Designing a nanobody against a Trichoderma ABM domain protein

The target is an ABM domain-containing protein from the fungus Trichoderma, or possibly one domain of it.

Target sequence: MSTSEAIHQCVFIYPKPDKLDQVRQIFKQLADAAQADEPGSLVWAVHERDISAGEPMIVVWEIYENAAARLAHRQNPVHVKLVRVLTEDGLFARPVEIMPLNHLAGSLGPGLKKV

Starting nanobody sequence: QVQLVESGGGLVQPGGSLRLSCAASGSLFSLSVMGWYRQAPGKQRELVAHIFVNGYTDYADSVKGRFTISRDNAKNTVYLQMNSLKPEDTAVYYCNELLVTDDPSVGPFGLGKDSWGQGTQVTVSS

Co-folded model of the target and the binder:
Amino acid sequence: MSTSEAIHQCVFIYPKPDKLDQVRQIFKQLADAAQADEPGSLVWAVHERDISAGEPMIVVWEIYENAAARLAHRQNPVHVKLVRVLTEDGLFARPVEIMPLNHLAGSLGPGLKKV
Amino acid sequence: QVQLVESGGGLVQPGGSLRLSCAASGSLFSLSVMGWYRQAPGKQRELVAHIFVNGYTDYADSVKGRFTISRDNAKNTVYLQMNSLKPEDTAVYYCNELLVTDDPSVGPFGLGKDSWGQGTQVTVSS
Repeated sequence: MSTSEAIHQCVFIYPKPDKLDQVRQIFKQLADAAQADEPGSLVWAVHERDISAGEPMIVVWEIYENAAARLAHRQNPVHVKLVRVLTEDGLFARPVEIMPLNHLAGSLGPGLKKV
Repeated sequence: QVQLVESGGGLVQPGGSLRLSCAASGSLFSLSVMGWYRQAPGKQRELVAHIFVNGYTDYADSVKGRFTISRDNAKNTVYLQMNSLKPEDTAVYYCNELLVTDDPSVGPFGLGKDSWGQGTQVTVSS
């Protein structure tokens, strides 16, 4: 709708191989919470690198309605609790990367639905 | 610089009540998840309660129904009302603040570092 303030970003996560399943479950729970509780998280989609393509990597494609929506996401109790686990348990092989993005072009197809 | 000062601890008989207060000096209290933790002698520090920015509260199972956390953003103060106290509630109680912001310098997940008070002793005589 009104998206002139929309925030686009991708977040790249590099789980240690022996922690991959734990990290996958955490990001699934984060996605479920975003879908359940965060109407301003317009896109919060978690993808993972194909195992045959290299070392483990998870990418989260995120679009927030505005800065207040991204803050609301970060303040979600589920987000706070799970992120403390992520940061306290040494689950990553290297630091998380946030890539801020600007919308250039494109749209979601009319047949796209949540999985 | 955030400073957290607890008060309201003391000695009380089983079944009694106490109200803990934690005054925060800092500009960003309203963006923070506030909490109470406790540590008994020889034990690890454990969560007692959190209160989130949106008002959601979360309690350890051992205190549900007996303890109530609340906050007053105008006074930068968080409270813990402790009713029906038991000897196992004896501990040093610590106030905790976790800042959550959209500031890009804080980190990829928006969580700042925990701030802790110096603690207040609660003793429930057996």

The site on the target is mostly helical, running from Arg70 to Leu86, with Val11 and Ile98 on strands and Val96 in a loop. All structures and binding effects here are computed predictions, not measurements. Numbering is sequential along each chain and follows no antibody scheme. Target residues are marked as such; all others belong to the nanobody, whose binding loops are CDR1, CDR2 and CDR3. Each mutant is built on and compared with the current lead, initially the starting design.

1. Problem: What happens with p.Val53Asn in CDR2 and p.Phe109Asn in CDR3? Solution: The pair is predicted to be very harmful. In the lead, Val53 rests against target Gln75, and Phe109 against target Val83, Thr87 and Val96. The mutant has no reliable pose, so its contacts are unknown, but polar asparagine probably suits that largely hydrophobic patch poorly.

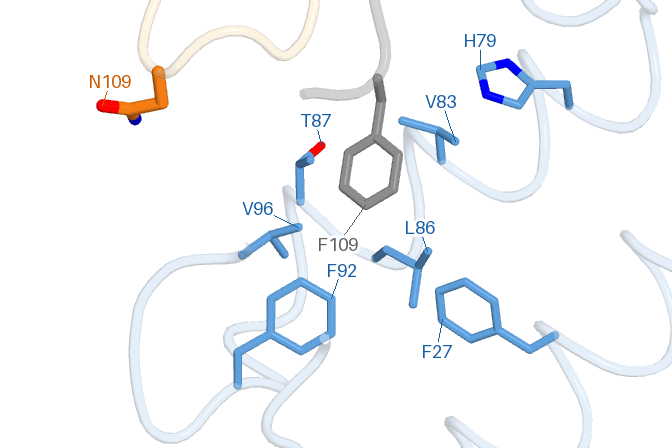
p.Phe109Asn overlaid on the lead's pose near target Val83, Thr87 and Val96, with the old side chain gray, the new one orange and target residues blue. Throughout, dashed lines are the polar contacts of just the one model drawn; the discussion ignores those that don't recur across predictions.

2. Problem: How do p.Val33Pro in CDR1 and p.Gly110Ile in CDR3 fare? Solution: The modelled interaction gets much weaker. Val33 ordinarily leans on target Val80, while Gly110 grazes target Arg74. Both substitutions restrict the backbone and may distort the loops, leaving no dependable placement.

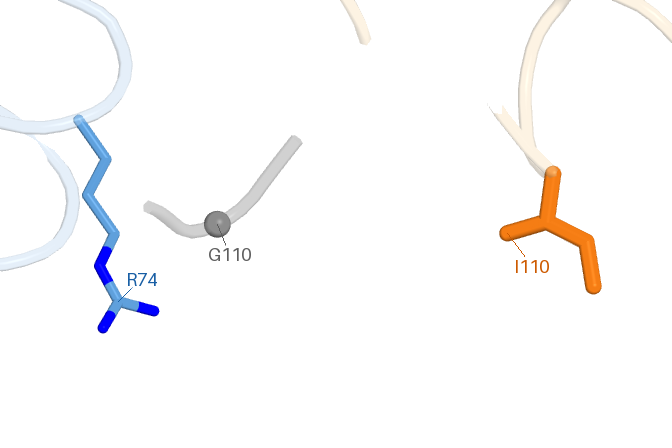
p.Gly110Ile overlaid on the lead's pose beside target Arg74.

3. Problem: What follows from p.Asp102Phe and p.Asp103Arg in CDR3? Solution: Predicted binding falls sharply. Asp102 forms salt bridges with target Arg70 and Arg74, and Asp103 skims the latter. The mutant's position is uncertain, but trading negative charges for a positive one beside arginines plausibly turns attraction into repulsion.

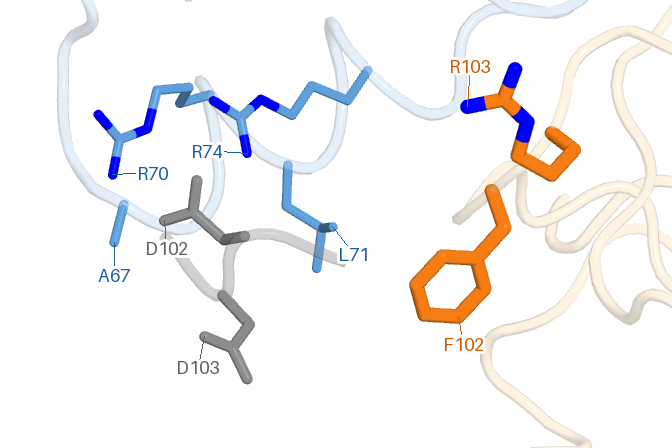
p.Asp102Phe and p.Asp103Arg overlaid on the lead's pose near target Arg70 and Arg74.

4. Problem: What about p.Asp58Gly in CDR2 with p.Leu98Phe in CDR3? Solution: This is predicted to be harmful, though less severely. Asp58 pairs with target Lys81, and Leu98 lies against target Arg84. Glycine cannot keep that salt bridge and phenylalanine may crowd its surroundings; no trustworthy pose emerges to separate these explanations.

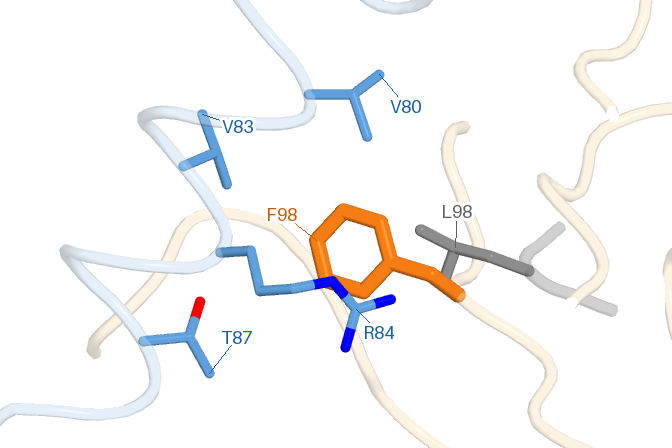
p.Leu98Phe with target Val80, Val83, Arg84 and Thr87.

5. Problem: How does CDR3 respond to p.Val100Glu and p.Thr101Glu? Solution: A much weaker modelled interaction results, without a settled pose. In the lead, Val100 nestles against target Arg74 and Gln75, with a backbone hydrogen bond to the latter; Thr101 makes one to target Arg74. Even beside an arginine, this stretch may need close packing more than charge.

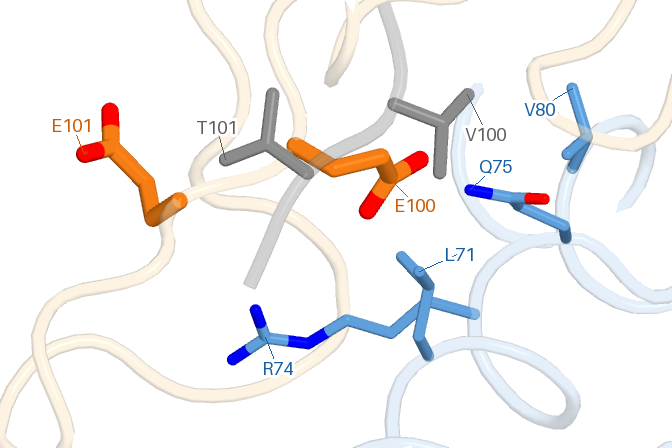
p.Val100Glu and p.Thr101Glu with target Leu71, Arg74 and Gln75.

6. Problem: What do p.Val100Phe and p.Thr101Tyr do at the same positions? Solution: They too are predicted to be very harmful, and the mutant cannot be placed reliably. Aromatic rings may be too bulky where the backbone approaches target Arg74 and Gln75.

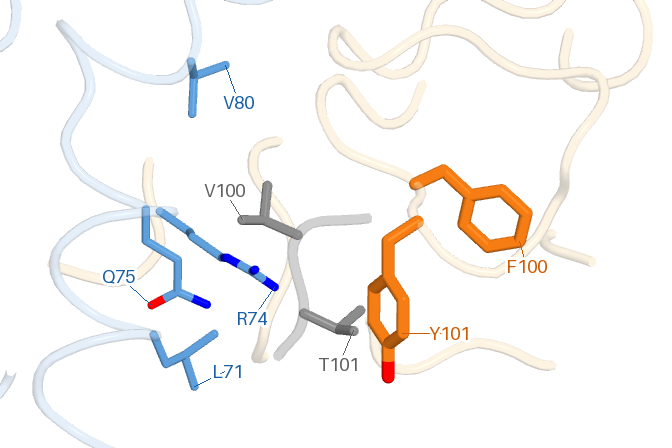
p.Val100Phe and p.Thr101Tyr overlaid on the lead's pose near target Arg74 and Gln75.

7. Problem: Where do p.Pro108Gln and p.Asp114Asn in CDR3 take the design? Solution: The modelled interaction weakens greatly, and the pose becomes uncertain. Pro108 covers target Val96 and Ile98, while Asp114 pairs with target Arg84 near the like-charged target Glu88. Losing proline's rigid, nonpolar ring and the salt bridge probably outweighs any relief from repulsion.

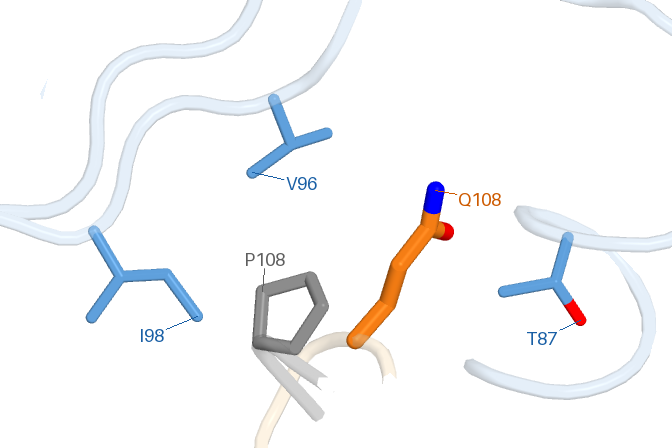
p.Pro108Gln with target Thr87, Val96 and Ile98.

8. Problem: What comes of p.Leu31Ile in CDR1 with p.Leu98Glu, p.Asp102Lys and p.Phe109Leu in CDR3? Solution: The set is predicted to be very harmful and yields no convincing pose. Leu31 only brushes target Leu71 and Gln75, and positions 31 and 109 stay hydrophobic. The charge changes are likelier suspects, especially lysine where Asp102 meets target Arg70 and Arg74.

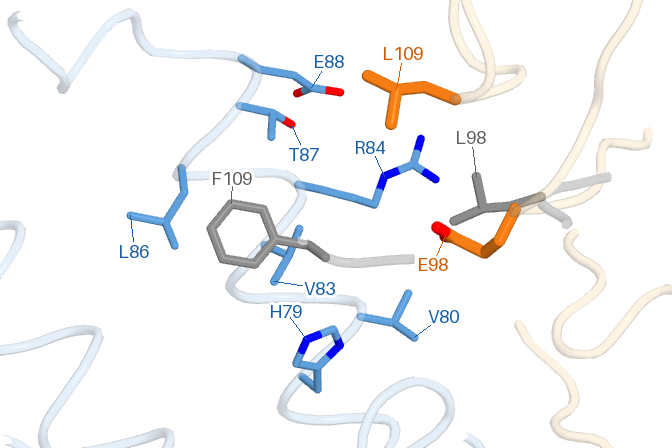
p.Phe109Leu and p.Leu98Glu overlaid on the lead's pose near target Val83 and Arg84.

9. Problem: How do p.Asp102Glu, p.Gly107Tyr, p.Pro108Met and p.Gly110Glu in CDR3 turn out? Solution: Modelled binding gets far weaker, with no clear placement. Position 102 keeps its charge, and Gly107 has no lasting contact to lose. Replacing the glycines and the proline may upset the loop shape that brings position 108 to target Val96 and Ile98.

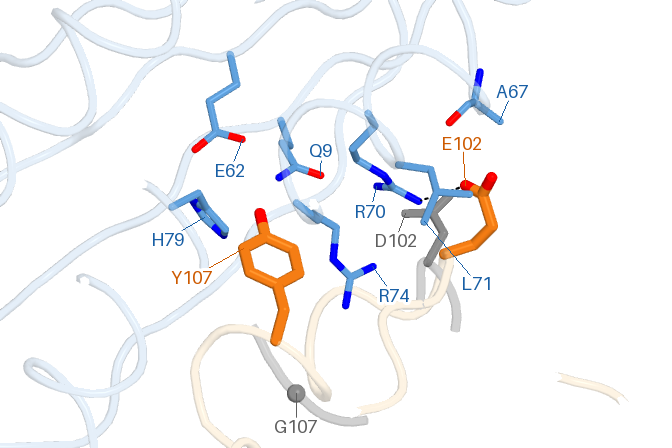
p.Asp102Glu and p.Gly107Tyr with target Arg70, Arg74 and His79.

10. Problem: What is the effect of p.Val100Asn, p.Asp102Val, p.Phe109Thr and p.Leu111Asn in CDR3? Solution: The prediction is a large loss of binding and an unresolved pose. Leu111 normally sits on target Val80 and Val83. Making it and positions 100 and 109 polar, while removing the charge facing the target's arginines, probably mismatches both kinds of surface.

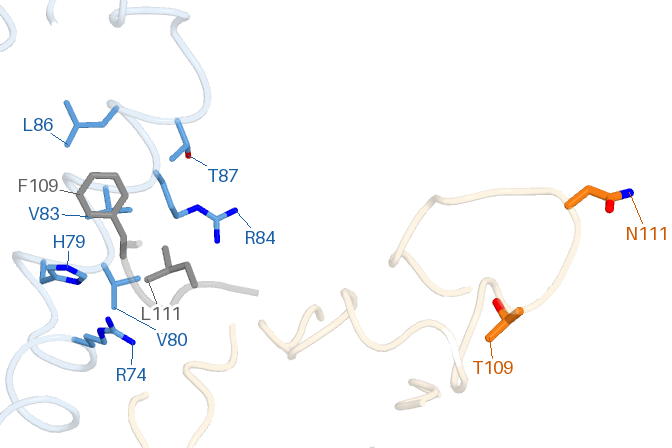
p.Phe109Thr and p.Leu111Asn overlaid on the lead's pose near target Val80 and Val83.

11. Problem: What happens with p.Val33Asn in CDR1 and p.Val53Ile in CDR2? Solution: The modelled interaction is much weaker and its geometry doubtful. Asparagine is presumably a poor partner for target Val80, though isoleucine might also fit badly against target Gln75.

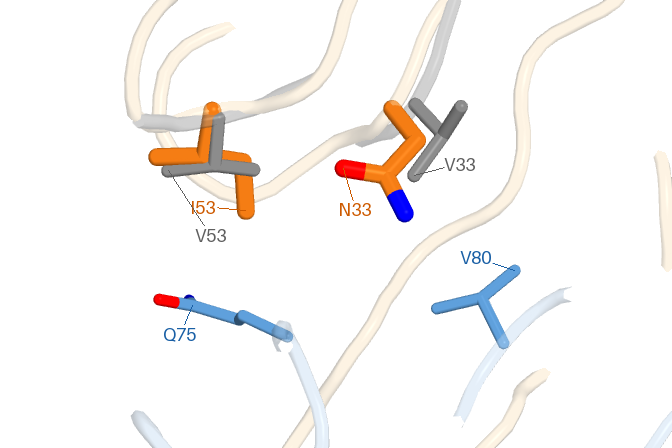
p.Val53Ile and p.Val33Asn with target Gln75 and Val80.

12. Problem: How do p.Val100Tyr and p.Asp114Leu in CDR3 perform? Solution: Together they are predicted to be very harmful, again without a credible pose. Tyrosine may crowd target Arg74 and Gln75, and leucine cannot form a salt bridge with target Arg84.

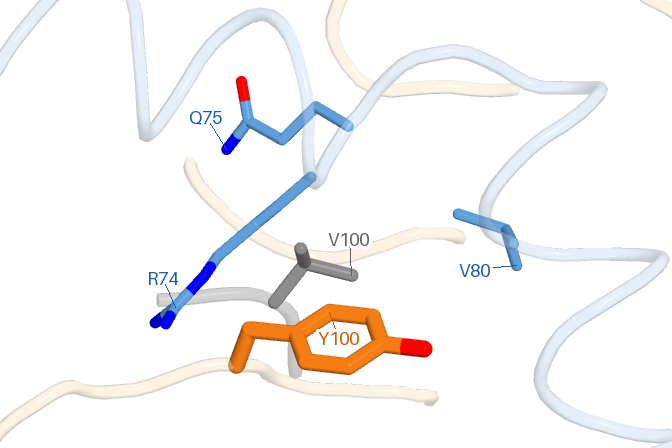
p.Val100Tyr overlaid on the lead's pose near target Arg74, Gln75 and Val80.

13. Problem: What follows from p.Phe52Tyr in CDR2 and p.Pro104Asp in CDR3? Solution: The pair is predicted to be helpful and becomes the current lead. Tyr52 keeps phenylalanine's packing on target Pro77, Val80 and Lys81. Pro104 has no stable contact, whereas Asp104 forms a salt bridge with target Arg74, a plausible but unisolated source of the gain. Phe109 gains target Val11 and a backbone hydrogen bond to target Arg74, ceding target Thr87 to Pro108, while Leu111 leaves target Val80.

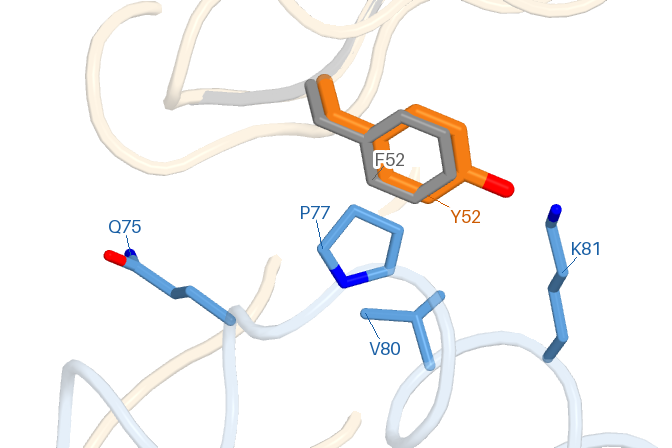
p.Phe52Tyr with target Pro77, Val80 and Lys81.

14. Problem: What about p.His50Glu in CDR2 with p.Val100Ile in CDR3? Solution: The modelled interaction gets stronger, and both substitutions carry forward. His50 scarcely reaches target Arg84, but Glu50 forms a salt bridge with it as Leu98 loses its packing there. Ile100 drops the hydrogen bond to target Gln75 yet still lies against it and target Arg74, suggesting room for a slightly larger aliphatic group. Asp104 adds a salt bridge with target Arg70 and packing on target Ile98, and Phe109 shifts from target Val11 to target Phe27.

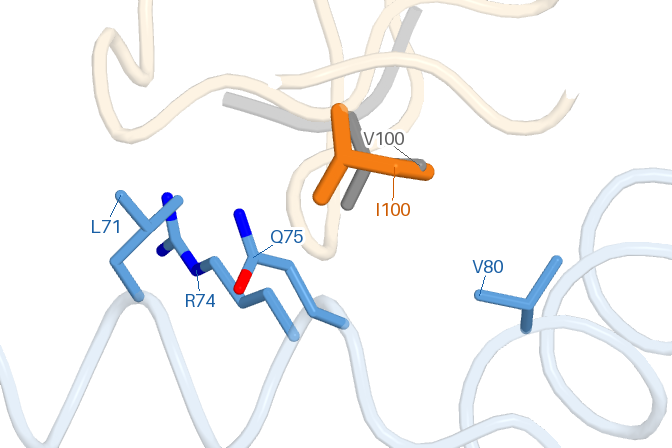
p.Val100Ile with target Leu71, Arg74, Gln75 and Val80.

15. Problem: What comes of p.Leu31Arg and p.Ser32Asn in CDR1, p.Val53Pro in CDR2 and p.Phe109Leu in CDR3? Solution: This set is predicted to be helpful and takes over as the current lead. Arg31 turns a glancing contact into packing on target Leu71 and a backbone hydrogen bond to target Gln75. Position 32 still makes no steady contact, and Pro53 stays against target Gln75. Leu109 gives up target Phe27 and Leu86 but retains target Val83, Val96 and a backbone hydrogen bond to target His79. Pro108 gains packing on target Val96 and Ile98 and a backbone hydrogen bond to target Arg74. Tyr52 loses target Lys81, and Asp102 its salt bridge with target Arg70. Credit cannot be divided, but leucine at 109, also present in mutant 8, appears workable in this setting.

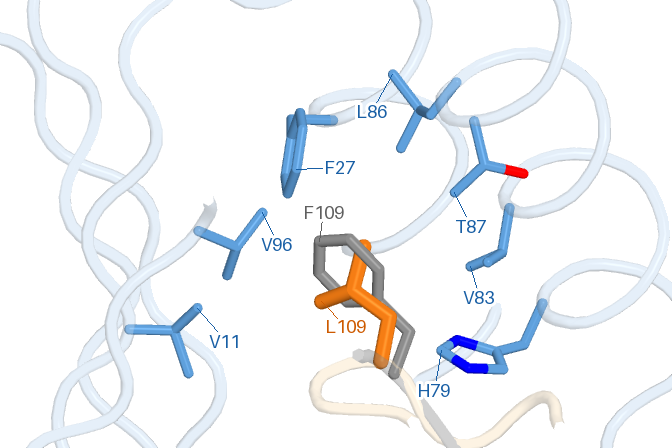
p.Phe109Leu with target Phe27, His79, Val83, Leu86 and Val96.

16. Problem: How do p.Leu98Phe and p.Leu109Asp in CDR3 fare? Solution: The modelled interaction gets much weaker, with no reliable pose. Leu98 now only skims target Val80 and Arg84. Burying aspartate against target Val83 and Val96 is probably costly, although Phe98, shared with mutant 4, may contribute.

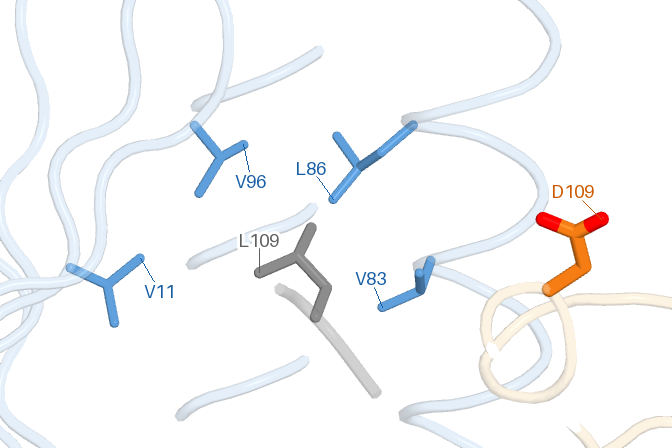
p.Leu109Asp overlaid on the lead's pose near target Val83, Leu86 and Val96.

17. Problem: What happens with p.Arg31Leu in CDR1 and p.Ile100Val, p.Pro108Gly and p.Leu109Trp in CDR3? Solution: The combination is predicted to be very harmful. Leu31 and Val100 preserve the lead's contacts, and Asp102 regains its salt bridge with target Arg70. Trp109 keeps leucine's contacts and extends to target Val11, Phe27, Leu86 and Phe92. Gly108, however, loses target Arg74, Val96 and Ile98, merely grazing target Val83. Losing proline's packing and rigidity may outweigh the wider reach of tryptophan, which could itself strain the fit.

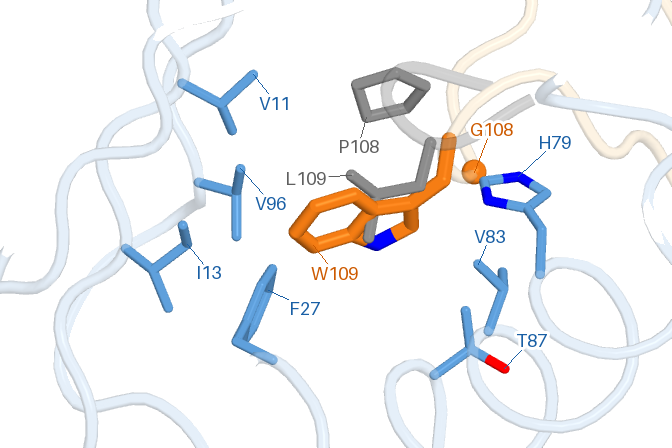
p.Leu109Trp and p.Pro108Gly with target Val11, Phe27, Val83 and Val96.

The best design is mutant 15, which also carries the substitutions of mutants 13 and 14. Its predicted binding is far stronger than the starting design's, and its interface is modelled with confidence.

Final sequence: QVQLVESGGGLVQPGGSLRLSCAASGSLFSRNVMGWYRQAPGKQRELVAEIYPNGYTDYADSVKGRFTISRDNAKNTVYLQMNSLKPEDTAVYYCNELLITDDDSVGPLGLGKDSWGQGTQVTVSS

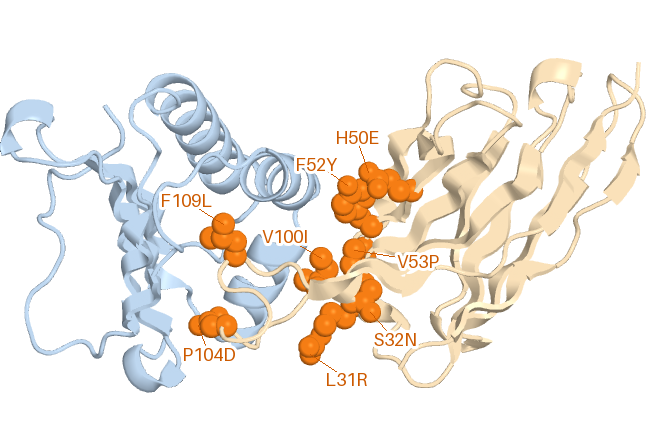
The whole final complex, with the target pale blue, the nanobody pale orange and side chains that differ from the start as orange spheres.

The predictions favor acidic side chains facing the target's basic ones: Asp104 at target Arg70 and Arg74, Asp58 at target Lys81 and Asp114 at target Arg84. Glu50 is less certain, since its salt bridge is not among the final contacts. They favor hydrophobic packing from Pro108 on target Val96 and Ile98, Leu109 on target Val83 and Val96, and Val33 and Leu111 on target Val80, with aromatic Tyr52 and Tyr56 over target Pro77. Compact, nonpolar Ile100 and Pro53 suit target Gln75, while positions 31, 101, 102, 108 and 109 add backbone hydrogen bonds.

Since every mutant combines substitutions, the cautions are inferences. The predictions disfavor polar or charged side chains at 33, 100, 109 and 111, aromatic bulk at 98, 100 and 101, removing the negative charge at 58, 102 or 114, and replacing Pro108 or the glycines around it.